# Swaps in a nanobody against a Campylobacter mercury transporter

The target is a mercury transporter from Campylobacter, possibly a single domain of it: MKKLFLSFLCLSSFVLADQTYYLNVKNMNCGGCARNIEKLSNTVATVISMNYDLQTKDVNLTIKDNDDIKKVLNIIEEKGYKVKLKD

The starting nanobody, numbered sequentially along its chain: QVQLVESGGGLVQAGGSLRLSCAASGATSDLLSITWFRQAPGKEREFVAAVSLELPYTTYLPSVKGRFTISRDNAKNTVYLQMSSLKPEDTAVYYCGGSELYFARSEKYIDYWGQGTQVTVSS

This is the structural model for those sequences.
């Protein structure tokens, strides 16, 4: 009897989950670089949010669930950014 | 420093096969892709095939697609180029290049180069 509730919740959660990716961009040396990365990402995905740290070079990038992170990595790299996905 | 060593080149008749190897050693933690290039006498070095070491991504020069297969063995830090249905126009020195990018298809993005291995295809 209690398992019906869990099944209903699983169906509800599949449709709206945005995905957060943790990146390091070795040559992101200024805020202008970060803004350019966000702009480039938006050309191939819907960027929900992007937070970054210029000291660590870390980027937390949230995009819509059905968008492809590989396209984002590709466009960033084409512009000369050295990006690595963090585990 | 990353070191790349190609092997497996040689002389083969048209229609034959060879498997090239690119073995990586040294400080490979930032090595994210391996790309094969080739240079025929008197020509510019050209892209042949690339593989990402961490992502499911491969790409090929159109004229070799279906004949060449790039693959990786991450446990051995080695990338292979299986060449089949070889043609005289495939004759070249083959180089592997290592990159700190996932999708390096141009030599300008190559951080580390091997010395090359000769492939000669006779008619």
């Amino acid at each position: 009897m209690k398992k019906l509730f869990l099944s209903f919740l699983c169906l509800s959660s599949f449709v709206l989950a945005d995905q957060t990716y943790y990146l390091n961009v070795k040559n992101m040396n200024c805020g202008g670089c970060a803004r350019n990365i966000e702009k480039l990402s938006n050309t191939v995905a819907t960027v929900i949010s992007m937070n970054y740290d210029l000291q660590t070079k870390d980027v937390n990038l949230t995009i819509k669930d059905n968008d492809d992170i590989k396209k984002v990595l590709n466009i960033i790299e084409e512009k000369g950014y050295k990006v690595k996905l963090k585990d | 420093q990353v070191q790349l060593v190609e092997s497996g080149g040689g002389l083969v008749q048209a229609g034959g096969s060879l498997r090239l190897s690119c073995a990586a050693s040294g400080a490979t933690s930032d090595l994210l892709s391996i790309t094969w290039f080739r240079q025929a006498p008197g020509k510019e070095r050209e892209f042949v095939a690339a593989v990402s070491l961490e992502l499911p991504y491969t790409t090929y020069l159109p004229s070799v697609k279906g004949r060449f297969t790039i693959s990786r063995d991450n446990a051995k830090n080695t990338v292979y180029l299986q060449m089949s249905s070889l043609k005289p126009e495939d004759t070249a020195v083959y180089y592997c290049g290592g990159s700190e990018l996932y999708f390096a298809r141009s030599e300008k993005y190559i951080d580390y180069w091997g010395q090359g291995t000769q492939v000669t295809v006779s008619s």

All structures and outcomes here are computed predictions, and none has been confirmed by experiment.

1. Q: What do S29D and Y102N do to the starting nanobody, our first parent?

A: The variant is predicted to bind far worse. In the parent, Ser29 in CDR1 hydrogen-bonds through its backbone to target Lys84. Tyr102 in CDR3 lies against target Leu73, Glu77 and Lys84 and hydrogen-bonds to the Leu85 backbone. The variant has no reliable placement on the target. Losing the ring may remove packing this parent depends on, but neither swap is tested alone.

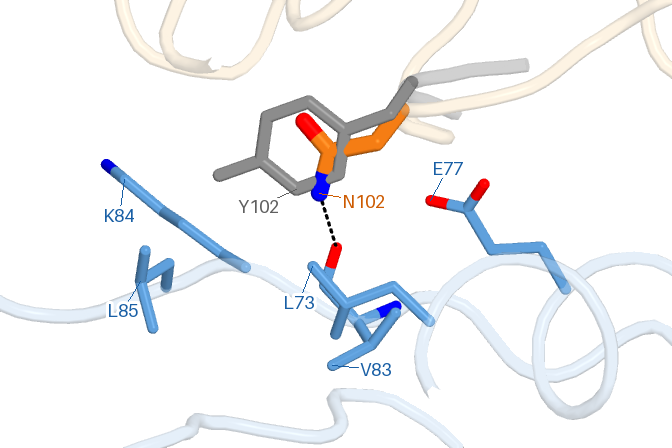
Y102N beside target Leu73, Glu77, Val83, Lys84 and Leu85, with the old side chain gray, the new one orange and the target's residues blue. Dashes in these pictures mark polar contacts in a single prediction; a bond that most other predictions lack is treated as absent in the text.

2. Q: How does CDR3 respond to L101H, Y102R and R105H?

A: We expect a much weaker binder. The parent's Leu101 rests on target Glu77 and Lys82, while its Arg105 hydrogen-bonds to target Asn74 and forms a salt bridge with Glu78. Histidine is more polar than leucine and usually lacks arginine's charge, so these contacts may suffer along with those of Tyr102. The variant's own contacts are too uncertain to read.

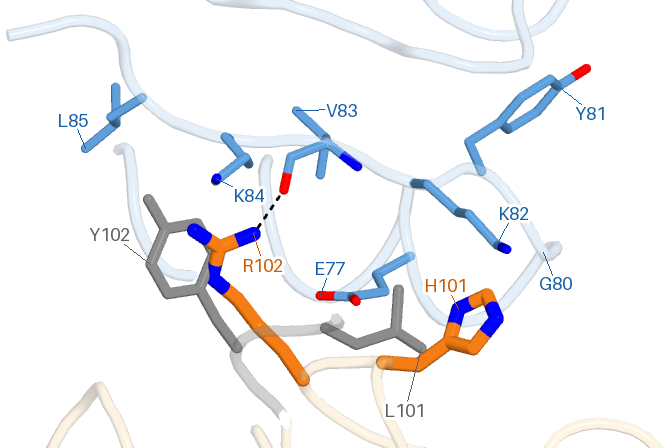
Y102R and L101H with target Glu77 and the stretch from Gly80 to Leu85.

3. Q: What about L32W together with Y109E?

A: Predicted binding is far worse. Binder Leu32 in CDR1 leans on target Lys84, and Tyr109 in CDR3 only grazes target Glu77 and Glu78. No convincing complex emerges. Tryptophan might crowd the lysine, or the new glutamate might be repelled by the target's acidic pair.

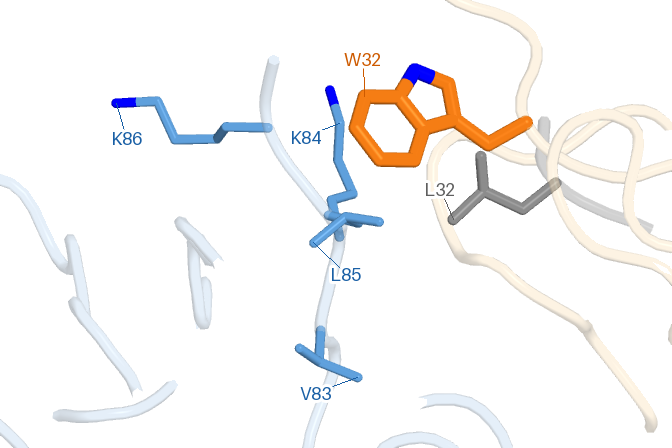
L32W near target Val83, Lys84, Leu85 and Lys86.

4. Q: Suppose we pair S29E with Y102R?

A: This too is expected to be a far weaker binder, so the starting design remains the parent. With no dependable structure, we can only infer a cause. Arginine at binder position 102 would replace a flat packing surface with a positive charge near target Lys84, though the longer, acidic side chain at 29 may also contribute.

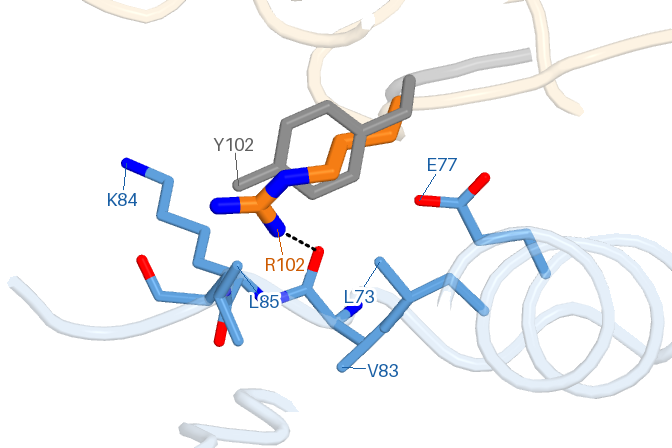
Y102R among target Leu73, Glu77, Val83, Lys84 and Leu85.

5. Q: What follows from D30W, I34V and Y102N?

A: The variant is predicted to bind better and becomes the parent. In CDR1, Asp30 gives up salt bridges to target Lys26 and Lys84, and Trp30 spreads across Asn24, Lys26, Lys82, Val83 and Lys84. Lysines have long hydrocarbon stems that can support an aromatic ring. Binder Asn102 loses the tyrosine's packing but keeps the backbone hydrogen bond to target Glu77 and adds a side-chain one. Binder position 34 makes no lasting contact either way.

CDR2 also joins in: Glu54 meets target Lys84 and hydrogen-bonds to the Leu85 backbone, while binder Leu55 reaches target Leu73. These contacts and the tryptophan may explain why Y102N is tolerated here, although no single swap can take the credit.

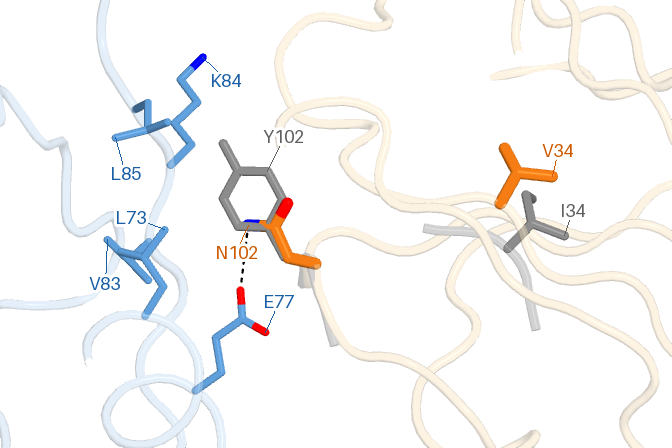
Y102N and I34V, shown with target Leu73, Glu77, Val83, Lys84 and Leu85.

6. Q: How does the new parent take S29R?

A: A much weaker binder is expected, with no trustworthy placement. Binder Ser29 bonds to target Lys84 through its backbone, which arginine could do in principle. The likely trouble is therefore the side chain, which brings bulk and positive charge close to a lysine.

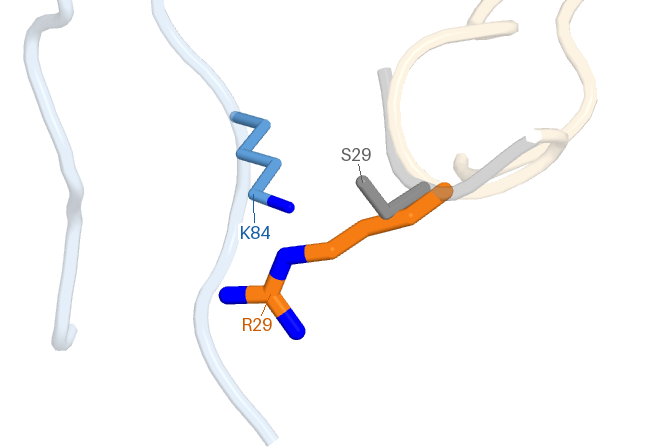
S29R near target Lys84, with the variant overlaid on the parent's pose.

7. Q: What happens with L55G, P56G and N102P?

A: The variant is predicted to bind far worse. In the parent's CDR2, Leu55 covers Lys70 and Leu73 of the target helix, and Pro56 also touches Lys70. Glycines would remove that surface and loosen the loop, while proline at binder position 102 cannot reproduce asparagine's hydrogen bonding to target Glu77. The complex is too uncertain to show which matters most.

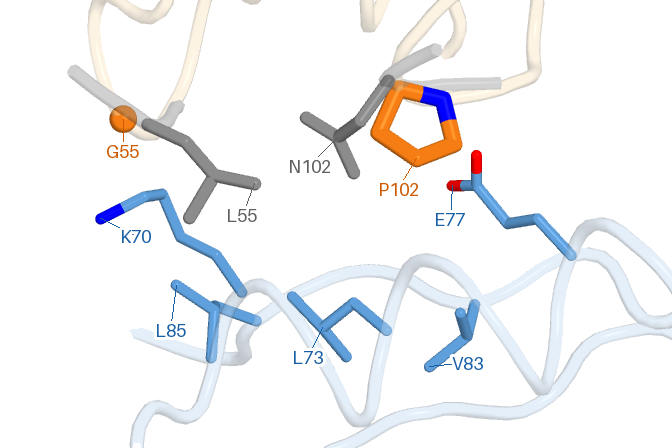
N102P and L55G overlaid on the parent's pose, with target Lys70, Leu73, Glu77, Val83 and Leu85.

8. Q: And if we combine S29D, W30D and L101G?

A: We expect a far weaker binder, and its position on the target is unresolved. Returning binder position 30 to aspartate removes the broad tryptophan surface, and glycine at 101 leaves no side chain to lie against target Glu77 and Lys82. Lost packing in both loops is a plausible cause, leaving the role of S29D open.

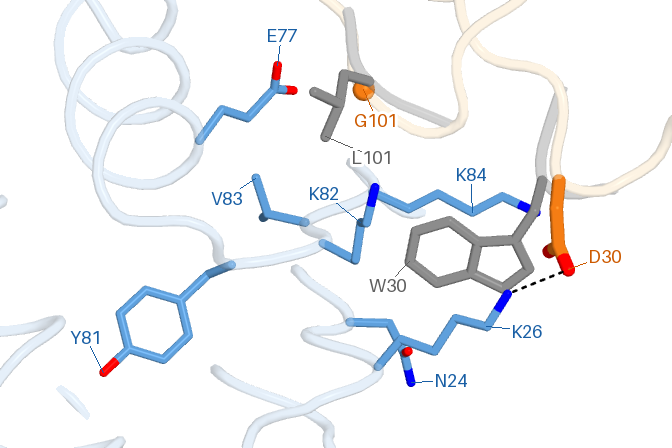
W30D and L101G with target Asn24, Lys26, Glu77 and Tyr81 through Lys84.

9. Q: What does L101S do on its own?

A: It is predicted to bind much worse. Binder Ser101 gains a hydrogen bond to target Glu77 but loses leucine's packing against Glu77 and Lys82. Its CDR3 neighbours change too: Asn102 loses its side-chain hydrogen bond to Glu77, and Phe103 trades its backbone bond to that residue for simple contact. Leucine's bulk seems to hold the loop where those bonds can form.

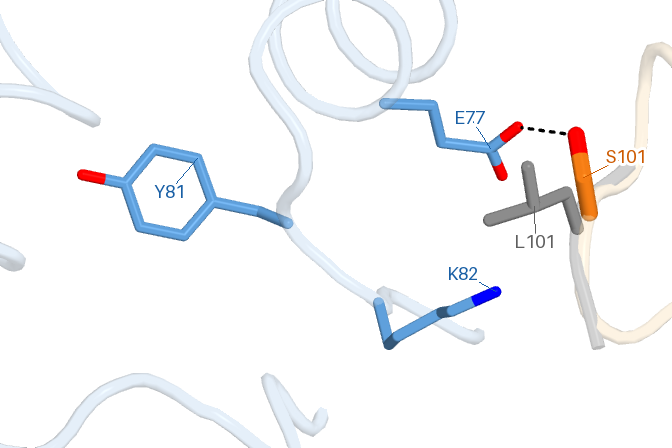
L101S beside target Glu77, Tyr81 and Lys82.

10. Q: Where do S29W, P56Q and E100W lead?

A: To far worse predicted binding, without a credible docked arrangement. The parent's Glu100 in CDR3 forms salt bridges with target Lys26 and Lys82, which tryptophan cannot do. A large ring at binder position 29 might also crowd target Lys84, and replacing Pro56 may alter the contact with target Lys70. These effects cannot be separated here.

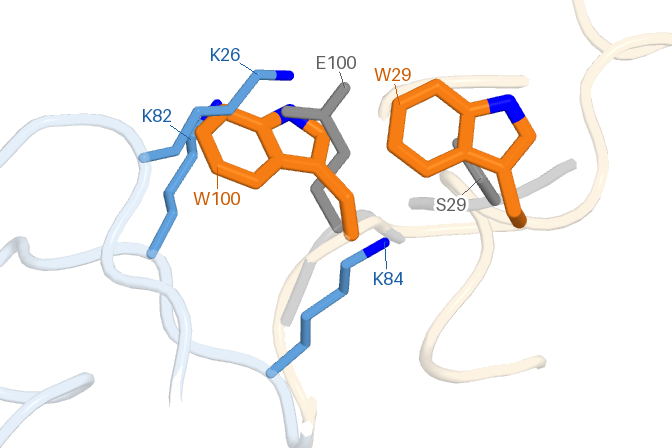
E100W and S29W overlaid on the parent's pose, with target Lys26, Lys82 and Lys84.

11. Q: What is the effect of E54Q in CDR2?

A: The variant is expected to be a stronger binder, and it becomes the parent. Like the glutamate, binder Gln54 sits against target Lys84 and Leu85 and hydrogen-bonds to the Leu85 backbone, so the contacts do not explain the gain. Perhaps a neutral amide is easier to bury against backbone than a charged carboxylate.

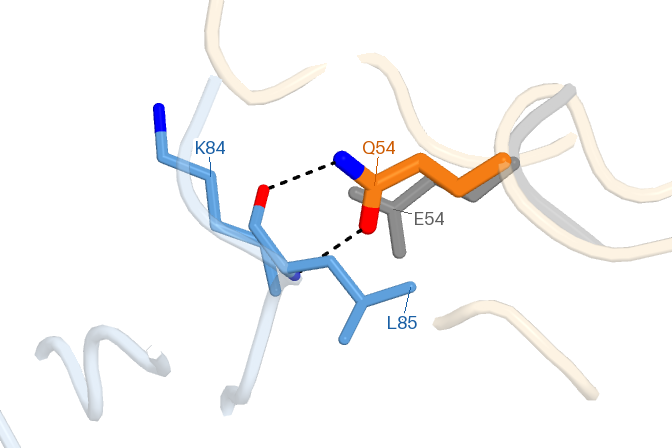
E54Q next to target Lys84 and Leu85.

12. Q: How does F103Y, which adds a hydroxyl, fare?

A: It is predicted to bind far worse. Binder Phe103 nestles against Lys70, Leu73 and Asn74 on the target helix and bonds through its backbone to Glu77. Tyr103 retains only the Asn74 contact, suggesting that the hydroxyl does not fit and displaces the ring. Binder Gln54 also loses touch with target Lys84. Binder Asn102 gains packing with target Glu77 and a hydrogen bond to the Val83 backbone, evidently too little to compensate.

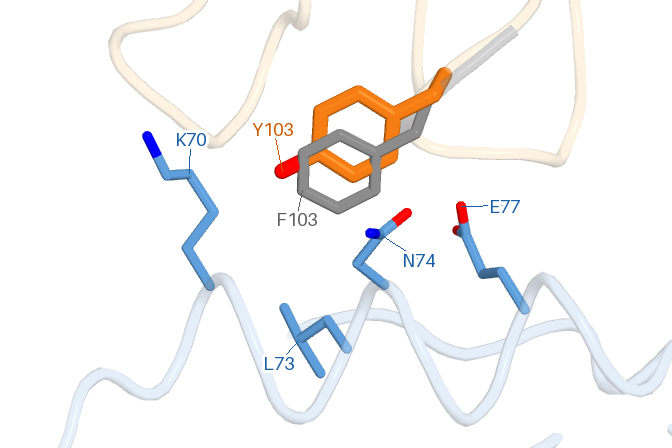
F103Y with target Lys70, Leu73, Asn74 and Glu77.

13. Q: What do S29D and P56Q bring to this parent?

A: Predicted binding is better, and both swaps are carried forward. Binder Asp29 keeps the backbone bond to target Lys84, and its charge may suit that lysine. Binder Gln56 lets go of target Lys70, which the neighbouring Tyr57 now contacts. Asn102 gains, and Gln54 loses, the same contacts as in variant 12, so those shifts alone cannot explain the outcome. Neither swap is isolated, and both appear in earlier variants predicted to bind far worse, so a poor combination need not rule out its members.

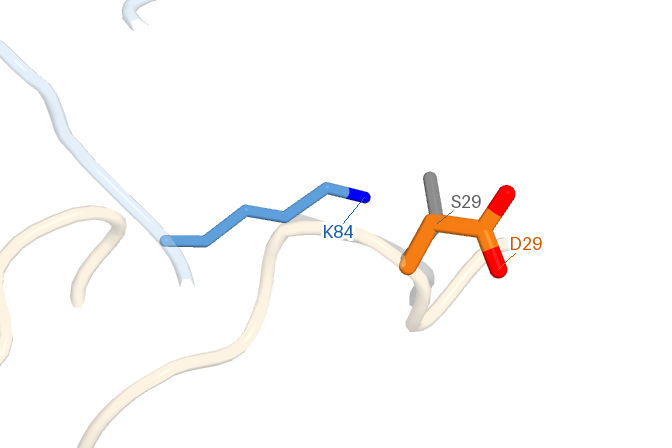
S29D beside target Lys84.

14. Q: What happens with E100V?

A: We expect a weaker binder. Binder Val100 still touches target Lys82, but the salt bridges to Lys26 and Lys82 are gone. Since this swap stands alone, it suggests that the negative charge contributes something packing does not supply.

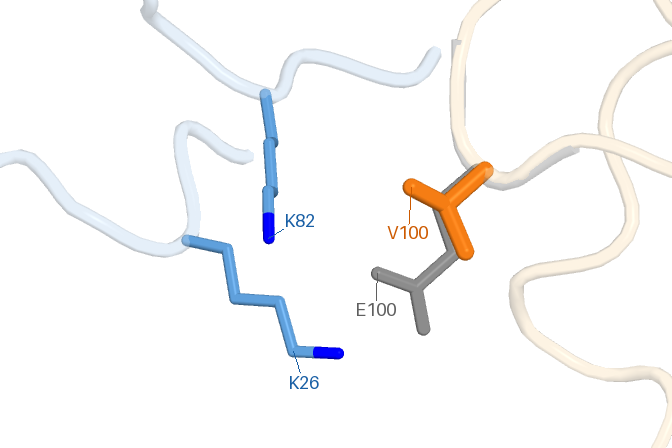
E100V with target Lys26 and Lys82.

15. Q: What about S106R in CDR3?

A: The variant is predicted to bind about as well as the parent, which stays in place. Neither serine nor arginine at binder position 106 makes a persistent contact with the target, which probably explains why the added size and charge matter so little.

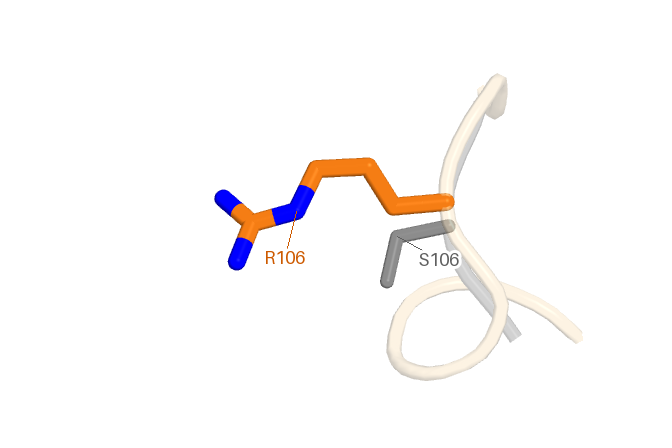
S106R, with no target residue near enough to be drawn.

16. Q: How do D29N and L55K change things?

A: The variant is expected to be a much weaker binder, and it cannot be placed with confidence. Binder Leu55 normally lies against target Lys70 and Leu73, so lysine would put a positive charge beside both a like charge and a hydrophobic side chain. D29N also removes a negative charge near target Lys84, and either swap could contribute.

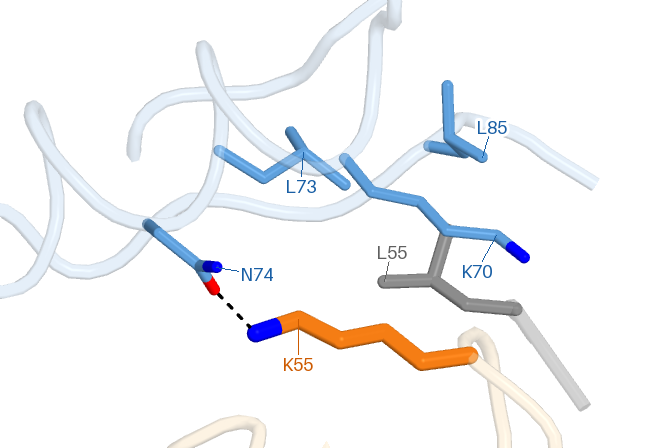
L55K near target Lys70, Leu73, Asn74 and Leu85.

The best design overall is variant 13, which carries S29D, D30W, I34V, E54Q, P56Q and Y102N. Its interface is modelled with confidence, and it is predicted to bind far better than the starting nanobody.

Its sequence: QVQLVESGGGLVQAGGSLRLSCAASGATDWLLSVTWFRQAPGKEREFVAAVSLQLQYTTYLPSVKGRFTISRDNAKNTVYLQMSSLKPEDTAVYYCGGSELNFARSEKYIDYWGQGTQVTVSS

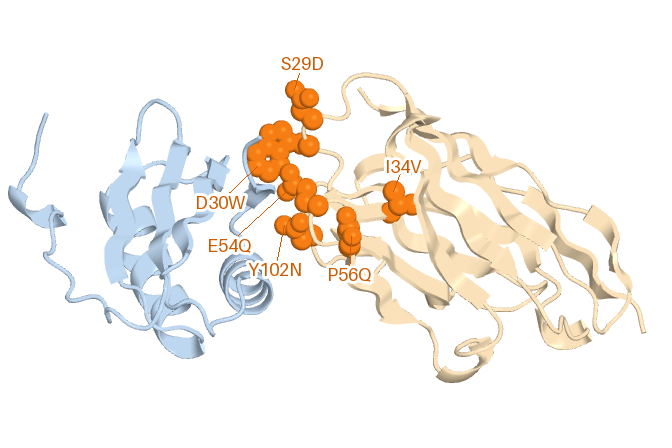
The whole final complex, with the target pale blue, the binder pale orange and the side chains that differ from the start as orange spheres.

So what does this target want? Along its lysine-rich strands and loops, the predictions favor broad packing with acidic partners nearby. Binder Trp30 covers the patch around target Lys26, Lys82 and Lys84, with Leu32 alongside it, and binder Glu100 supplies the salt bridges. Position 29 suits a small residue, serine or, in the right setting, aspartate. At 54, neutral glutamine is preferred to glutamate against the target's Leu85 backbone.

Along the target helix from Lys70 to Glu77, the predictions favor hydrophobic side chains at binder Leu55, Leu101 and Phe103, joined by the Tyr57 ring. Asn102 links helix and strand through hydrogen bonds, though it succeeds only in designs that also carry Trp30 and Val34.

The clearest things to avoid are arginine at 29, valine in place of the acid at 100, serine at 101 and tyrosine at 103. Glycine or lysine at 55 also looks unfavorable, but that evidence comes only from combined swaps.